# Nanobody variants against a GCN5-related N-acetyltransferase

The target was a GCN5-related N-acetyltransferase from the Bacteroidota/Chlorobiota group.

Target sequence: MPARTQQLTGALEIREGLEGLTPGRIMTLYRRAPLLRPVDDPRRVWQMFENSSLVLTAWHDGRLVGIARVLTDGVLYSYLCDLAVEPDVQGLGIGRRLIEAVLERCRGTELVLRDSDISAGFYARLGFERVHNAWMRRA

Starting nanobody, numbered sequentially along the chain: QLQLVESGGGLVQAGGSMRLSCAASGSIIDDNMGWHRQAPGKQRELVAAINSRSTIYDDSVKGRFTISRDNTKNTVYLQMNSLKVEDTAVYYCARWDSLAFDPAYWGQGTQVTVSS

Backbone model:
């Protein structure tokens, strides 16, 4: 990671786990980002997080500013389910730092995410490659 | 490669209705799309957003605005009813990645002016 885009000051902290999270904080961040998920019940939102294998949070001056939520078996496969950053601090490298932390903690697994072709090259610069052998059944 | 083509803005009296459209050049089924607005001297703010499974509305427009989409036409619509003078703004169509950390792709914007 180039340290030049985000000074990585002591003001930004990445944490692992659910400490400091509540359904309300998650839902507020997701609405503002915005990250659209088809869940509006706080209990179901919390269940999503409790059932996730890895949750990373980003904090700036005590404020939750980012979340990465991952399903992983820790051996072969990982799926980055959610990545959301507060709009007022987007473009400052927090998303990259969260993904890099996911990659470190999920080292040795194949990490899958779904993108759209909107952003040029971001995932490729992090070492992701497109795959053409995946299928999805819509819920 | 991605294009967003907006239509539908203009002048309308308070209490009136208007429909905005935003056509994308490729499939929108996996994407978030929505509308933001920017009033004079204000920051751009989310109005409504939609993906394949959910919608979000700003509190100021709930019950008055409806976002919808037609995946076969790759088009998102904003139906605006009971318009108020404070809805006056440039409305921007936006499309962004399924993960919400990256800058959105924006349309050119269309002016909506609500006269009293």
């Amino acid at each position: 990671m180039p340290a030049r885009t985000q000074q990585l000051t002591g003001a930004l902290e990445i944490r692992e786990g659910l400490e400091g999270l509540t359904p309300g904080r998650i839902m507020t961040l997701y609405r503002r980002a915005p990250l659209l998920r088809p869940v509006d019940d706080p209990r179901r939102v919390w269940q999503m997080f409790e059932n996730s294998s890895l949750v990373l949070t980003a904090w700036h001056d005590g404020r939750l500013v980012g979340i990465a939520r991952v399903l992983t078996d820790g051996v072969l496969y990982s799926y980055l389910c959610d990545l959301a950053v507060e709009p007022d601090v987007q473009g400052l490298g927090i998303g990259r730092r969260l993904i890099e932390a996911v990659l470190e903690r999920c080292r040795g697994t194949e990490l899958v995410l779904r993108d759209s072709d909107i952003s040029a090259g971001f995932y490729a610069r992090l070492g992701f490659e497109r795959v053409h052998n995946a299928w999805m059944r819509r819920a | 490669q991605l294009q967003l083509v907006e239509s539908g803005g203009g002048l309308v009296q308070a209490g009136g209705s208007m429909r905005l459209s935003c056509a994308a050049s490729g499939s929108i089924i996996d994407d978030n799309m929505g509308w933001h607005r920017q009033a004079p001297g204000k920051q751009r703010e989310l109005v409504a957003a939609i993906n394949s499974r959910s919608t979000i509305y700003d509190d100021s427009v709930k019950g008055r605005f409806t976002i919808s989409r037609d995946n076969t036409k790759n088009t998102v619509y904003l139906q605006m009813n009971s318009l108020k003078v404070e809805d006056t703004a440039v409305y921007y169509c936006a499309r962004w990645d399924s993960l919400a950390f990256d800058p959105a792709y924006w349309g050119q914007g269309t002016q909506v002016t609500v006269s009293s």

All structures and binding outcomes described here were computed, with no experimental measurement behind them.

## D97S

With D97S in CDR3, predicted affinity rose sharply over the starting design. Asp97 had hydrogen-bonded to the target's Ser116 and Tyr123 but lay against its Asp115. Serine bonded to target Ser119 instead, and removing a negative charge beside Asp115 probably outweighed the losses, which included the salt bridges from binder Asp30 to Arg114 and Arg138. This variant became the parent, the running best on which further edits were made.

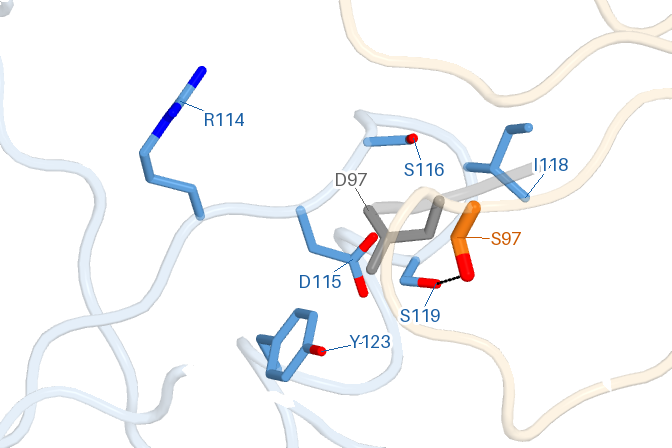
D97S, with the old side chain gray, the new one orange, and target residues including Asp115 and Ser119 blue. Here and below, any dashes link polar atoms that lie close in one sampled model; the text counts only contacts that most of the models share.

## S54A and L99Q

S54A and L99Q together came out ahead in the prediction, and both were kept. In CDR2, Ala54 rested on target Pro38 as serine had. Gln99 preserved leucine's packing against target Asp82, Leu83 and Asp115 while adding hydrogen bonds to Arg37 and the backbones of Cys81, Leu83 and Arg114. Those bonds may have helped, although neither edit was tested alone.

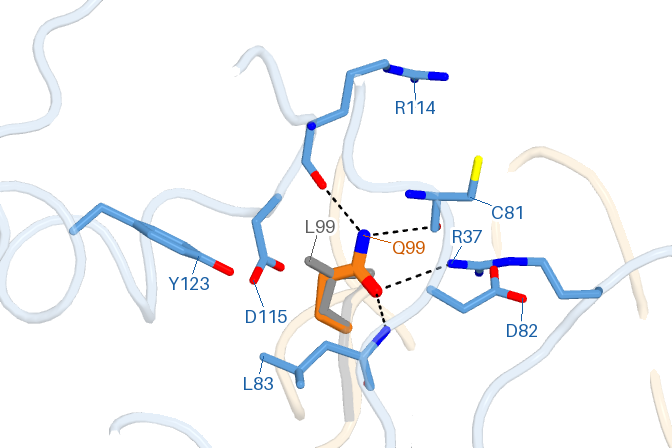
L99Q among target residues Arg37, Cys81, Leu83 and Arg114.

## A100F

Predicted binding was far weaker with A100F. The parent's Ala100 fitted against target Ala33 and Leu35 while its backbone paired with those of Leu83 and Val85. The variant could not be placed reliably on the target, perhaps because a phenyl ring was too bulky for so close an approach.

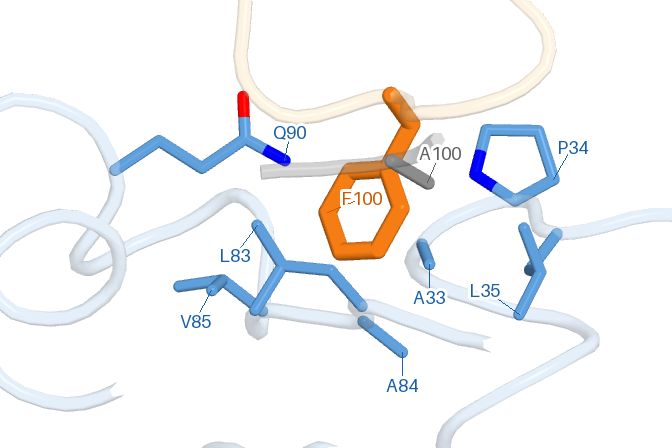
A100F beside target Ala33, Leu35, Leu83 and Val85.

## S97L and S98H

The pair S97L and S98H had a strongly negative predicted effect. The parent's Ser97 and Ser98 had hydrogen-bonded to target Ser119 and Asp115, respectively. Larger side chains may have disrupted this polar patch, but no dependable model of the complex emerged to show how.

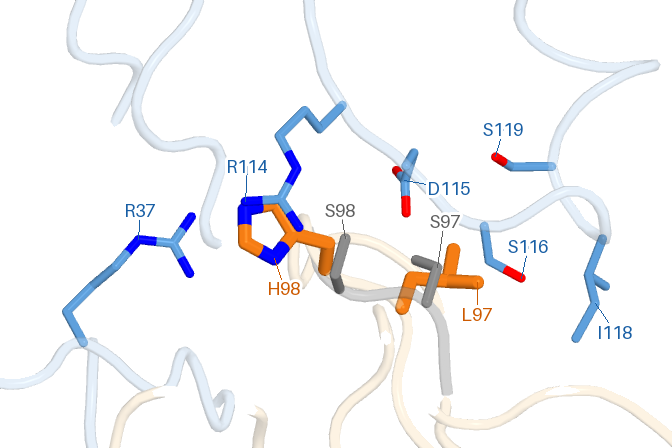
S97L and S98H near target Asp115, Ile118 and Ser119.

## D30N, A54D and Q99G

Combining D30N, A54D and Q99G lowered predicted affinity steeply and left the binding geometry uncertain. Binder Asp30 had only grazed target Ser116, and Ala54 had leaned on Pro38. Glycine removed the well-connected side chain of Gln99 and probably loosened CDR3, a plausible cause that could not be separated from the other edits.

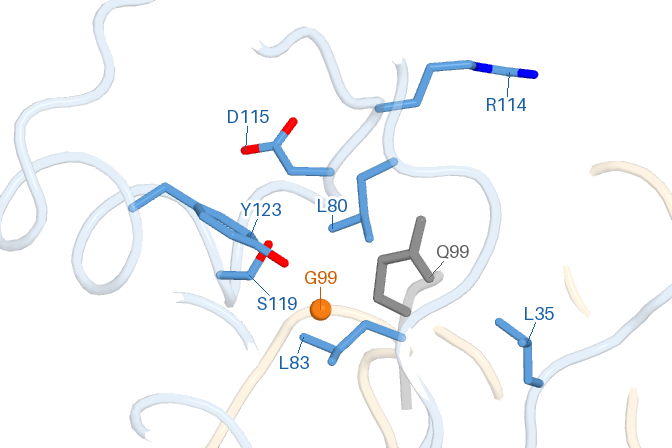
Q99G with target Leu83, Arg114 and Asp115.

## S52D, S98L and Q99L

Predicted binding was stronger with S52D, S98L and Q99L, and this variant became the parent. Binder Ser52 had scarcely reached target Arg138, whereas aspartate formed salt bridges with both Arg114 and Arg138. Leu98 traded a side-chain hydrogen bond to target Asp115 for packing, and its backbone bonded to Asp115 and Ser116. The restored Leu99 kept the packing of glutamine without its side-chain bonds. Charge pairing with the arginines may have offset that loss, though the gain belonged to the set as a whole.

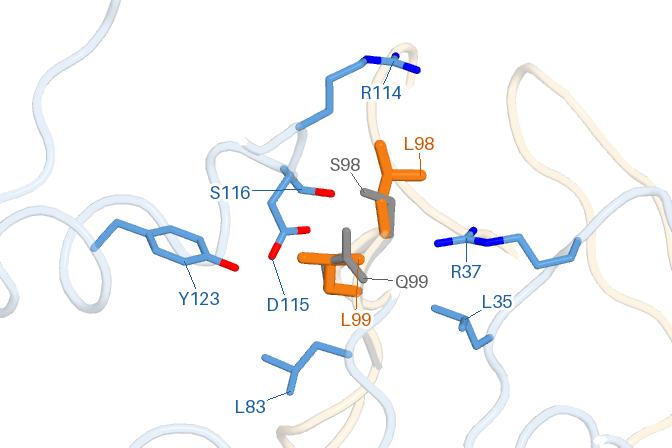
Q99L and S98L beside target Arg37, Leu83, Asp115 and Ser116.

## D31I, A54V and A100W

The variant carrying D31I, A54V and A100W came out far behind in the prediction. Binder Ile31 lost aspartate's hydrogen bond to target Ser116, while Val54 added contact with Leu36. Trp100 retained the backbone pairing and packed against target Ala33, Pro34 and Gln90. These contacts did not readily explain the drop, although strain from a large residue at position 100 would agree with A100F.

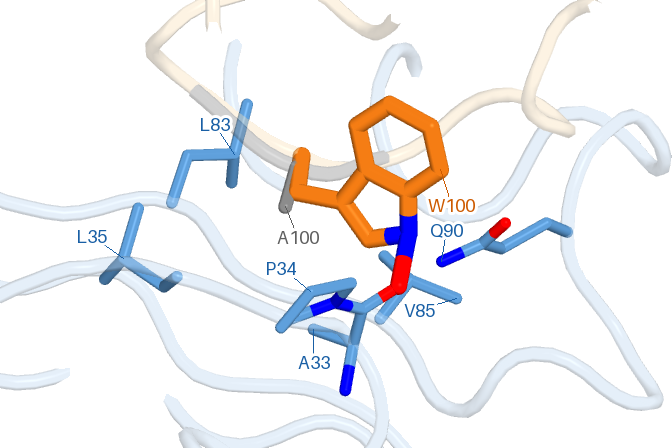
A100W among target Ala33, Pro34, Val85 and Gln90.

## L98G and P103V

L98G with P103V was expected to hurt binding greatly. Gly98 kept a backbone bond to target Asp115 but lost the packing there and the bond to Ser116. Binder Pro103 had rested on target Gln90 and Gly91, whereas valine found no stable partner. Either edit could also have made CDR3 more flexible.

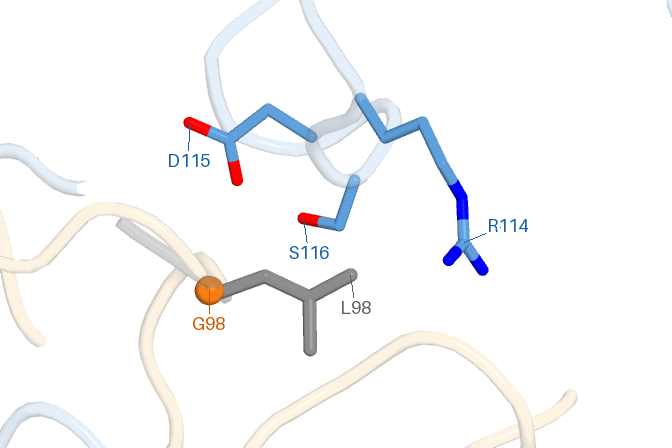
L98G next to target Arg114, Asp115 and Ser116.

## D52S and F101I

Predicted affinity fell markedly after D52S and F101I. Ser52 gave up the salt bridges to target Arg114 and Arg138. Binder Phe101 had occupied a largely hydrophobic pocket formed by target Leu83, Val85, Gly95, Phe122 and Tyr123; isoleucine gained a backbone bond to Gly91 but no longer reached Tyr123. Both lost charge pairing and poorer pocket filling may have contributed.

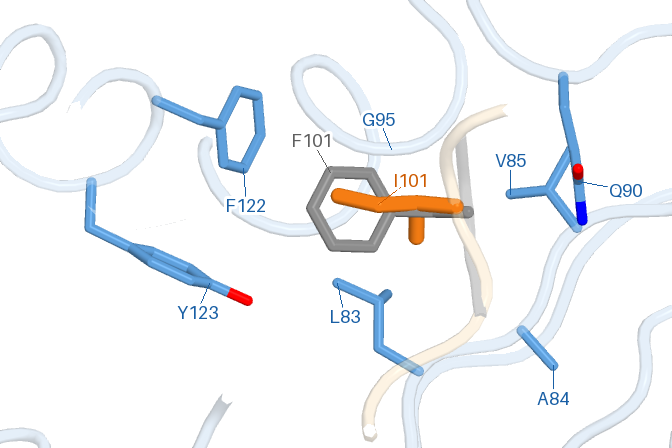
F101I with target Leu83, Val85, Phe122 and Tyr123.

## D52F, Y57V and F101Y

Together, D52F, Y57V and F101Y weakened predicted binding. Phe52 lay against target Arg114 and Arg138 without complementing their charge, although binder Asp30 picked up a salt bridge to Arg114. Val57 lost a backbone bond to target Arg31. Tyr101 stayed in the pocket and hydrogen-bonded to target Asp115, Ser119 and Tyr123, so the cost may have arisen in CDR2.

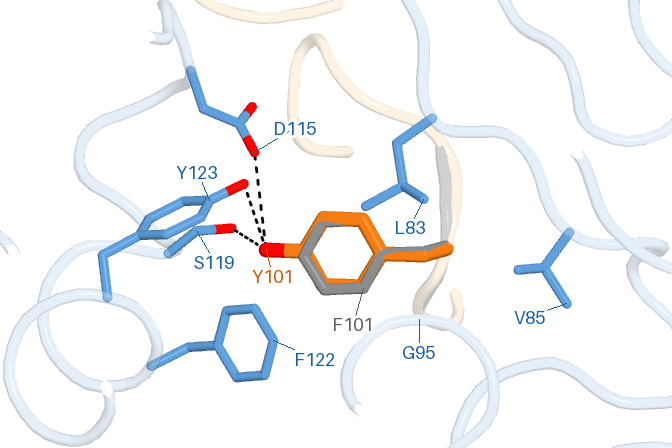
F101Y among target Asp115, Ser119, Phe122 and Tyr123.

## I50L, F101H and D102E

I50L, F101H and D102E left predicted affinity essentially unchanged, and the parent was retained. Binder position 50 remained at the fringe of target Leu36. His101 packed only against target Leu83 and Phe122, and Glu102 lost aspartate's bond to the Gly91 backbone. The thinner contacts did not explain the tie, but a flat ring at 101 may have preserved enough of the fit.

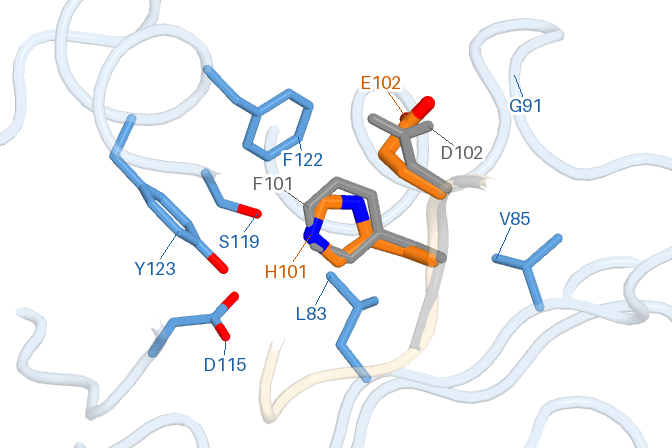
F101H and D102E near target Leu83, Gly91 and Phe122.

## R95F and P103E

The predicted effect of R95F and P103E was large and negative. Phe95 touched target Ile118 as arginine had, while Glu103 only brushed Gln90 and lost Gly91. Losing proline's packing and rigidity offered one explanation, though arginine may also have mattered beyond its visible contact.

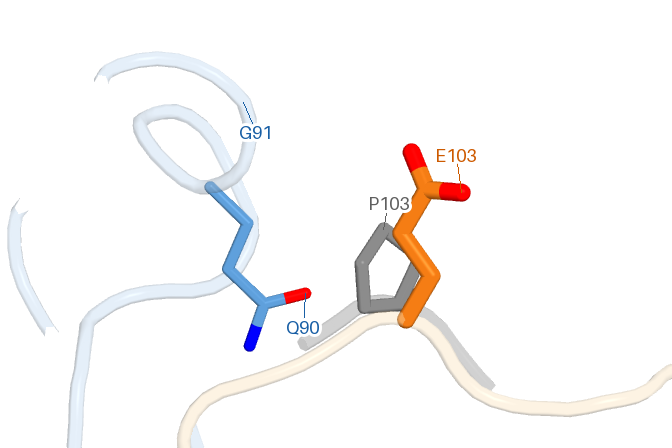
P103E beside target Gln90 and Gly91.

## P103L

On its own, P103L put the variant far behind the parent in the prediction. Leucine left target Gln90 and Gly91 for glancing contacts with Arg4 and Ile118, and binder Asp31 lost its packing on Ile118. Hydrophobicity alone thus seemed insufficient; proline's ring probably held the loop in a suitable shape.

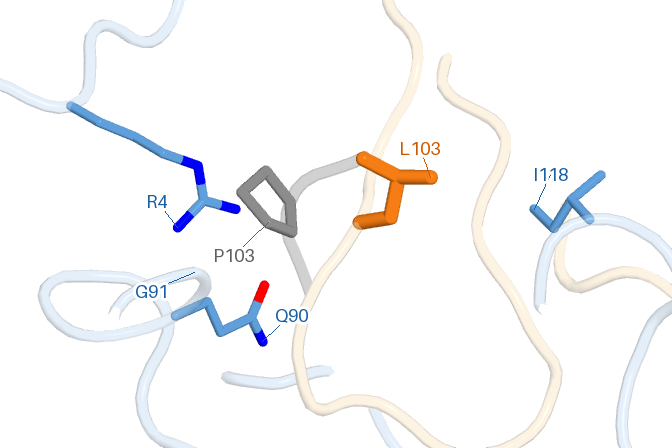
P103L with target Arg4, Gln90, Gly91 and Ile118.

## L99F, A100S and F101G

With L99F, A100S and F101G, predicted binding became much weaker, and no convincing bound arrangement was found. In the parent, each of these residues had engaged target Leu83 and its surroundings. Emptying the Phe101 pocket was a likely cost, possibly compounded by extra bulk at 99 and polarity at 100.

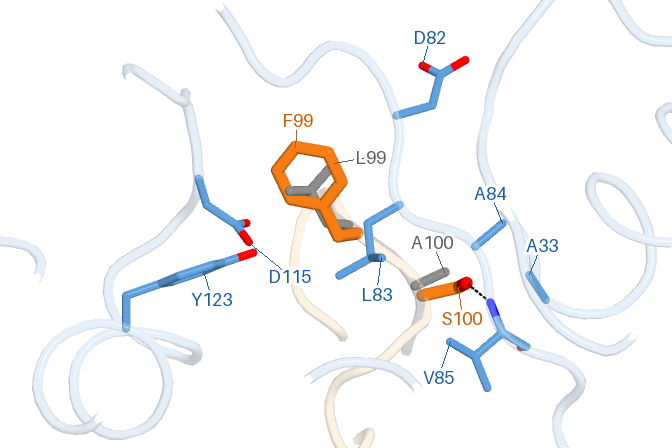
L99F and A100S near target Ala33, Asp82, Leu83 and Val85.

## L98S and P103V

L98S and P103V caused a steep fall in predicted affinity. Ser98 kept only the backbone bond to target Asp115, and Val103 moved from Gln90 and Gly91 to Ile118. Binder Trp96 also lost its bond to target Pro34, and a new salt bridge from binder Asp59 to Arg31 did not compensate. Given P103L, losing proline may have been enough.

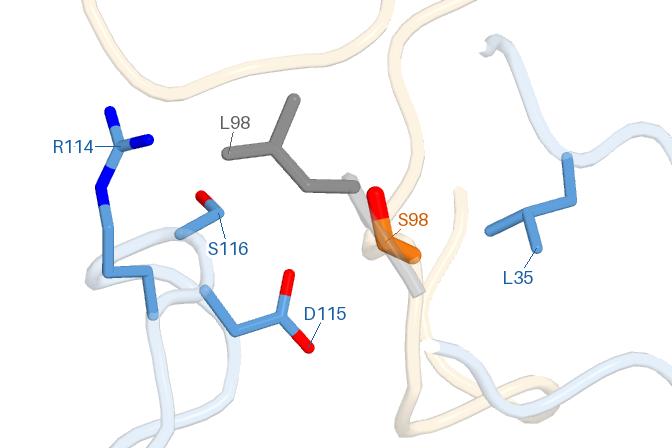
L98S beside target Arg114, Asp115 and Ser116.

## R95Y

The single edit R95Y was expected to hurt binding severely. Binder Arg95 had lain against target Ile118, and the tyrosine variant yielded no trustworthy complex. That modest contact hardly explained the effect; arginine's charge or flexibility may have supported the base of CDR3 in a way an aromatic ring could not.

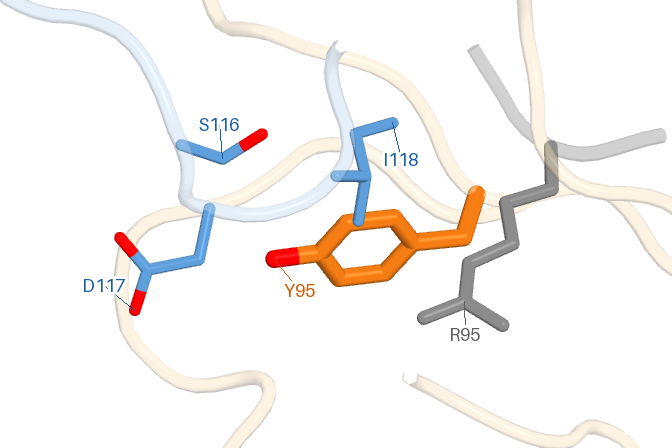
R95Y near target Ser116, Asp117 and Ile118.

## S97D

The reversion S97D made predicted binding far weaker. Aspartate kept the hydrogen bond to target Ser119 but brought its charge close to Asp115, and binder Phe101 lost contact with Tyr123. Because the bond survived, repulsion was the likelier cause, consistent with the earlier D97S result.

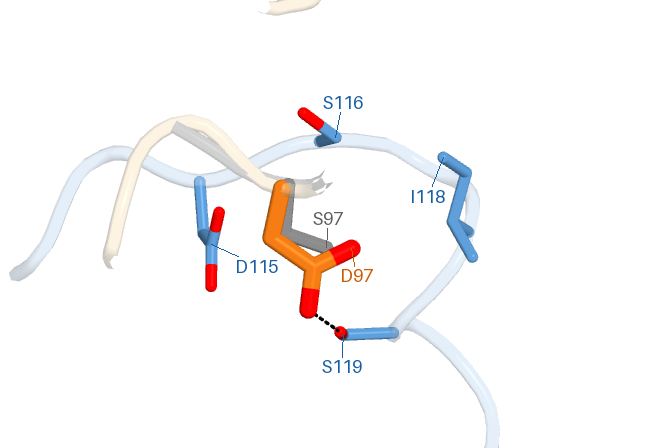
S97D alongside target Asp115, Ile118 and Ser119.

## I50V, W96V and D102H

I50V, W96V and D102H together finished far behind in the prediction. Binder position 50 again made little contact. Val96 still touched target Pro34 but lacked tryptophan's ring NH to bond to its backbone, a role that binder Asn32 took up. His102 bonded to target Ser119 in place of Gly91. Since other edits at 50 and 102 had been tolerated, suspicion fell mainly on the lost tryptophan.

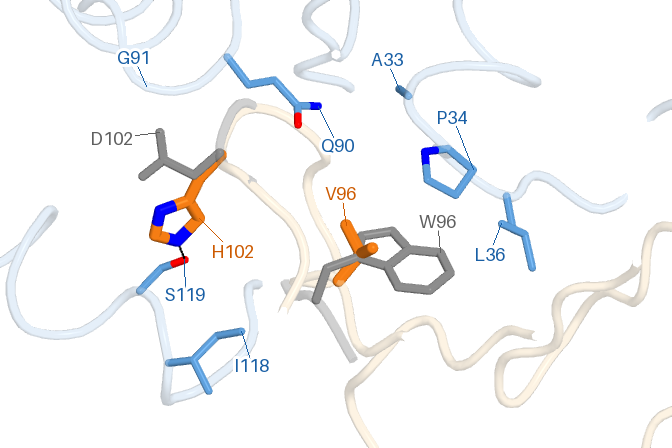
W96V and D102H with target Pro34, Gly91 and Ser119.

## The final design and the target's preferences

The best design was the parent established by S52D, S98L and Q99L. It differed from the start by S52D, S54A, D97S and S98L, and its predicted binding was far stronger.

Final sequence: QLQLVESGGGLVQAGGSMRLSCAASGSIIDDNMGWHRQAPGKQRELVAAINDRATIYDDSVKGRFTISRDNTKNTVYLQMNSLKVEDTAVYYCARWSLLAFDPAYWGQGTQVTVSS

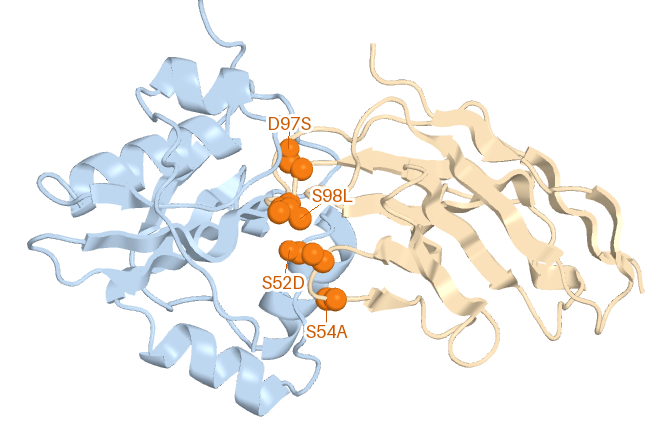
The final complex, with the target pale blue, the binder pale orange and side chains that differ from the start as orange spheres.

The predictions favored an interface carried mainly by CDR3. Single edits gave the clearest support for a small, neutral Ser97 near target Asp115, a compact Ala100 pairing with the backbones of Leu83 and Val85, Pro103 against Gln90 and Gly91, and Arg95 beside Ile118.

Combined edits suggested, less firmly, an acidic residue at binder position 52 facing target Arg114 and Arg138, tryptophan at 96 against Pro34, leucine at 98 on Asp115, and an aromatic ring at 101 in the pocket around Leu83 and Phe122. Binder position 99 accepted leucine or glutamine. The predictions argued against negative charge at 97, bulk at 100, aromatic residues at 95 and replacement of Pro103, and every variant that introduced glycine into CDR3 fared poorly.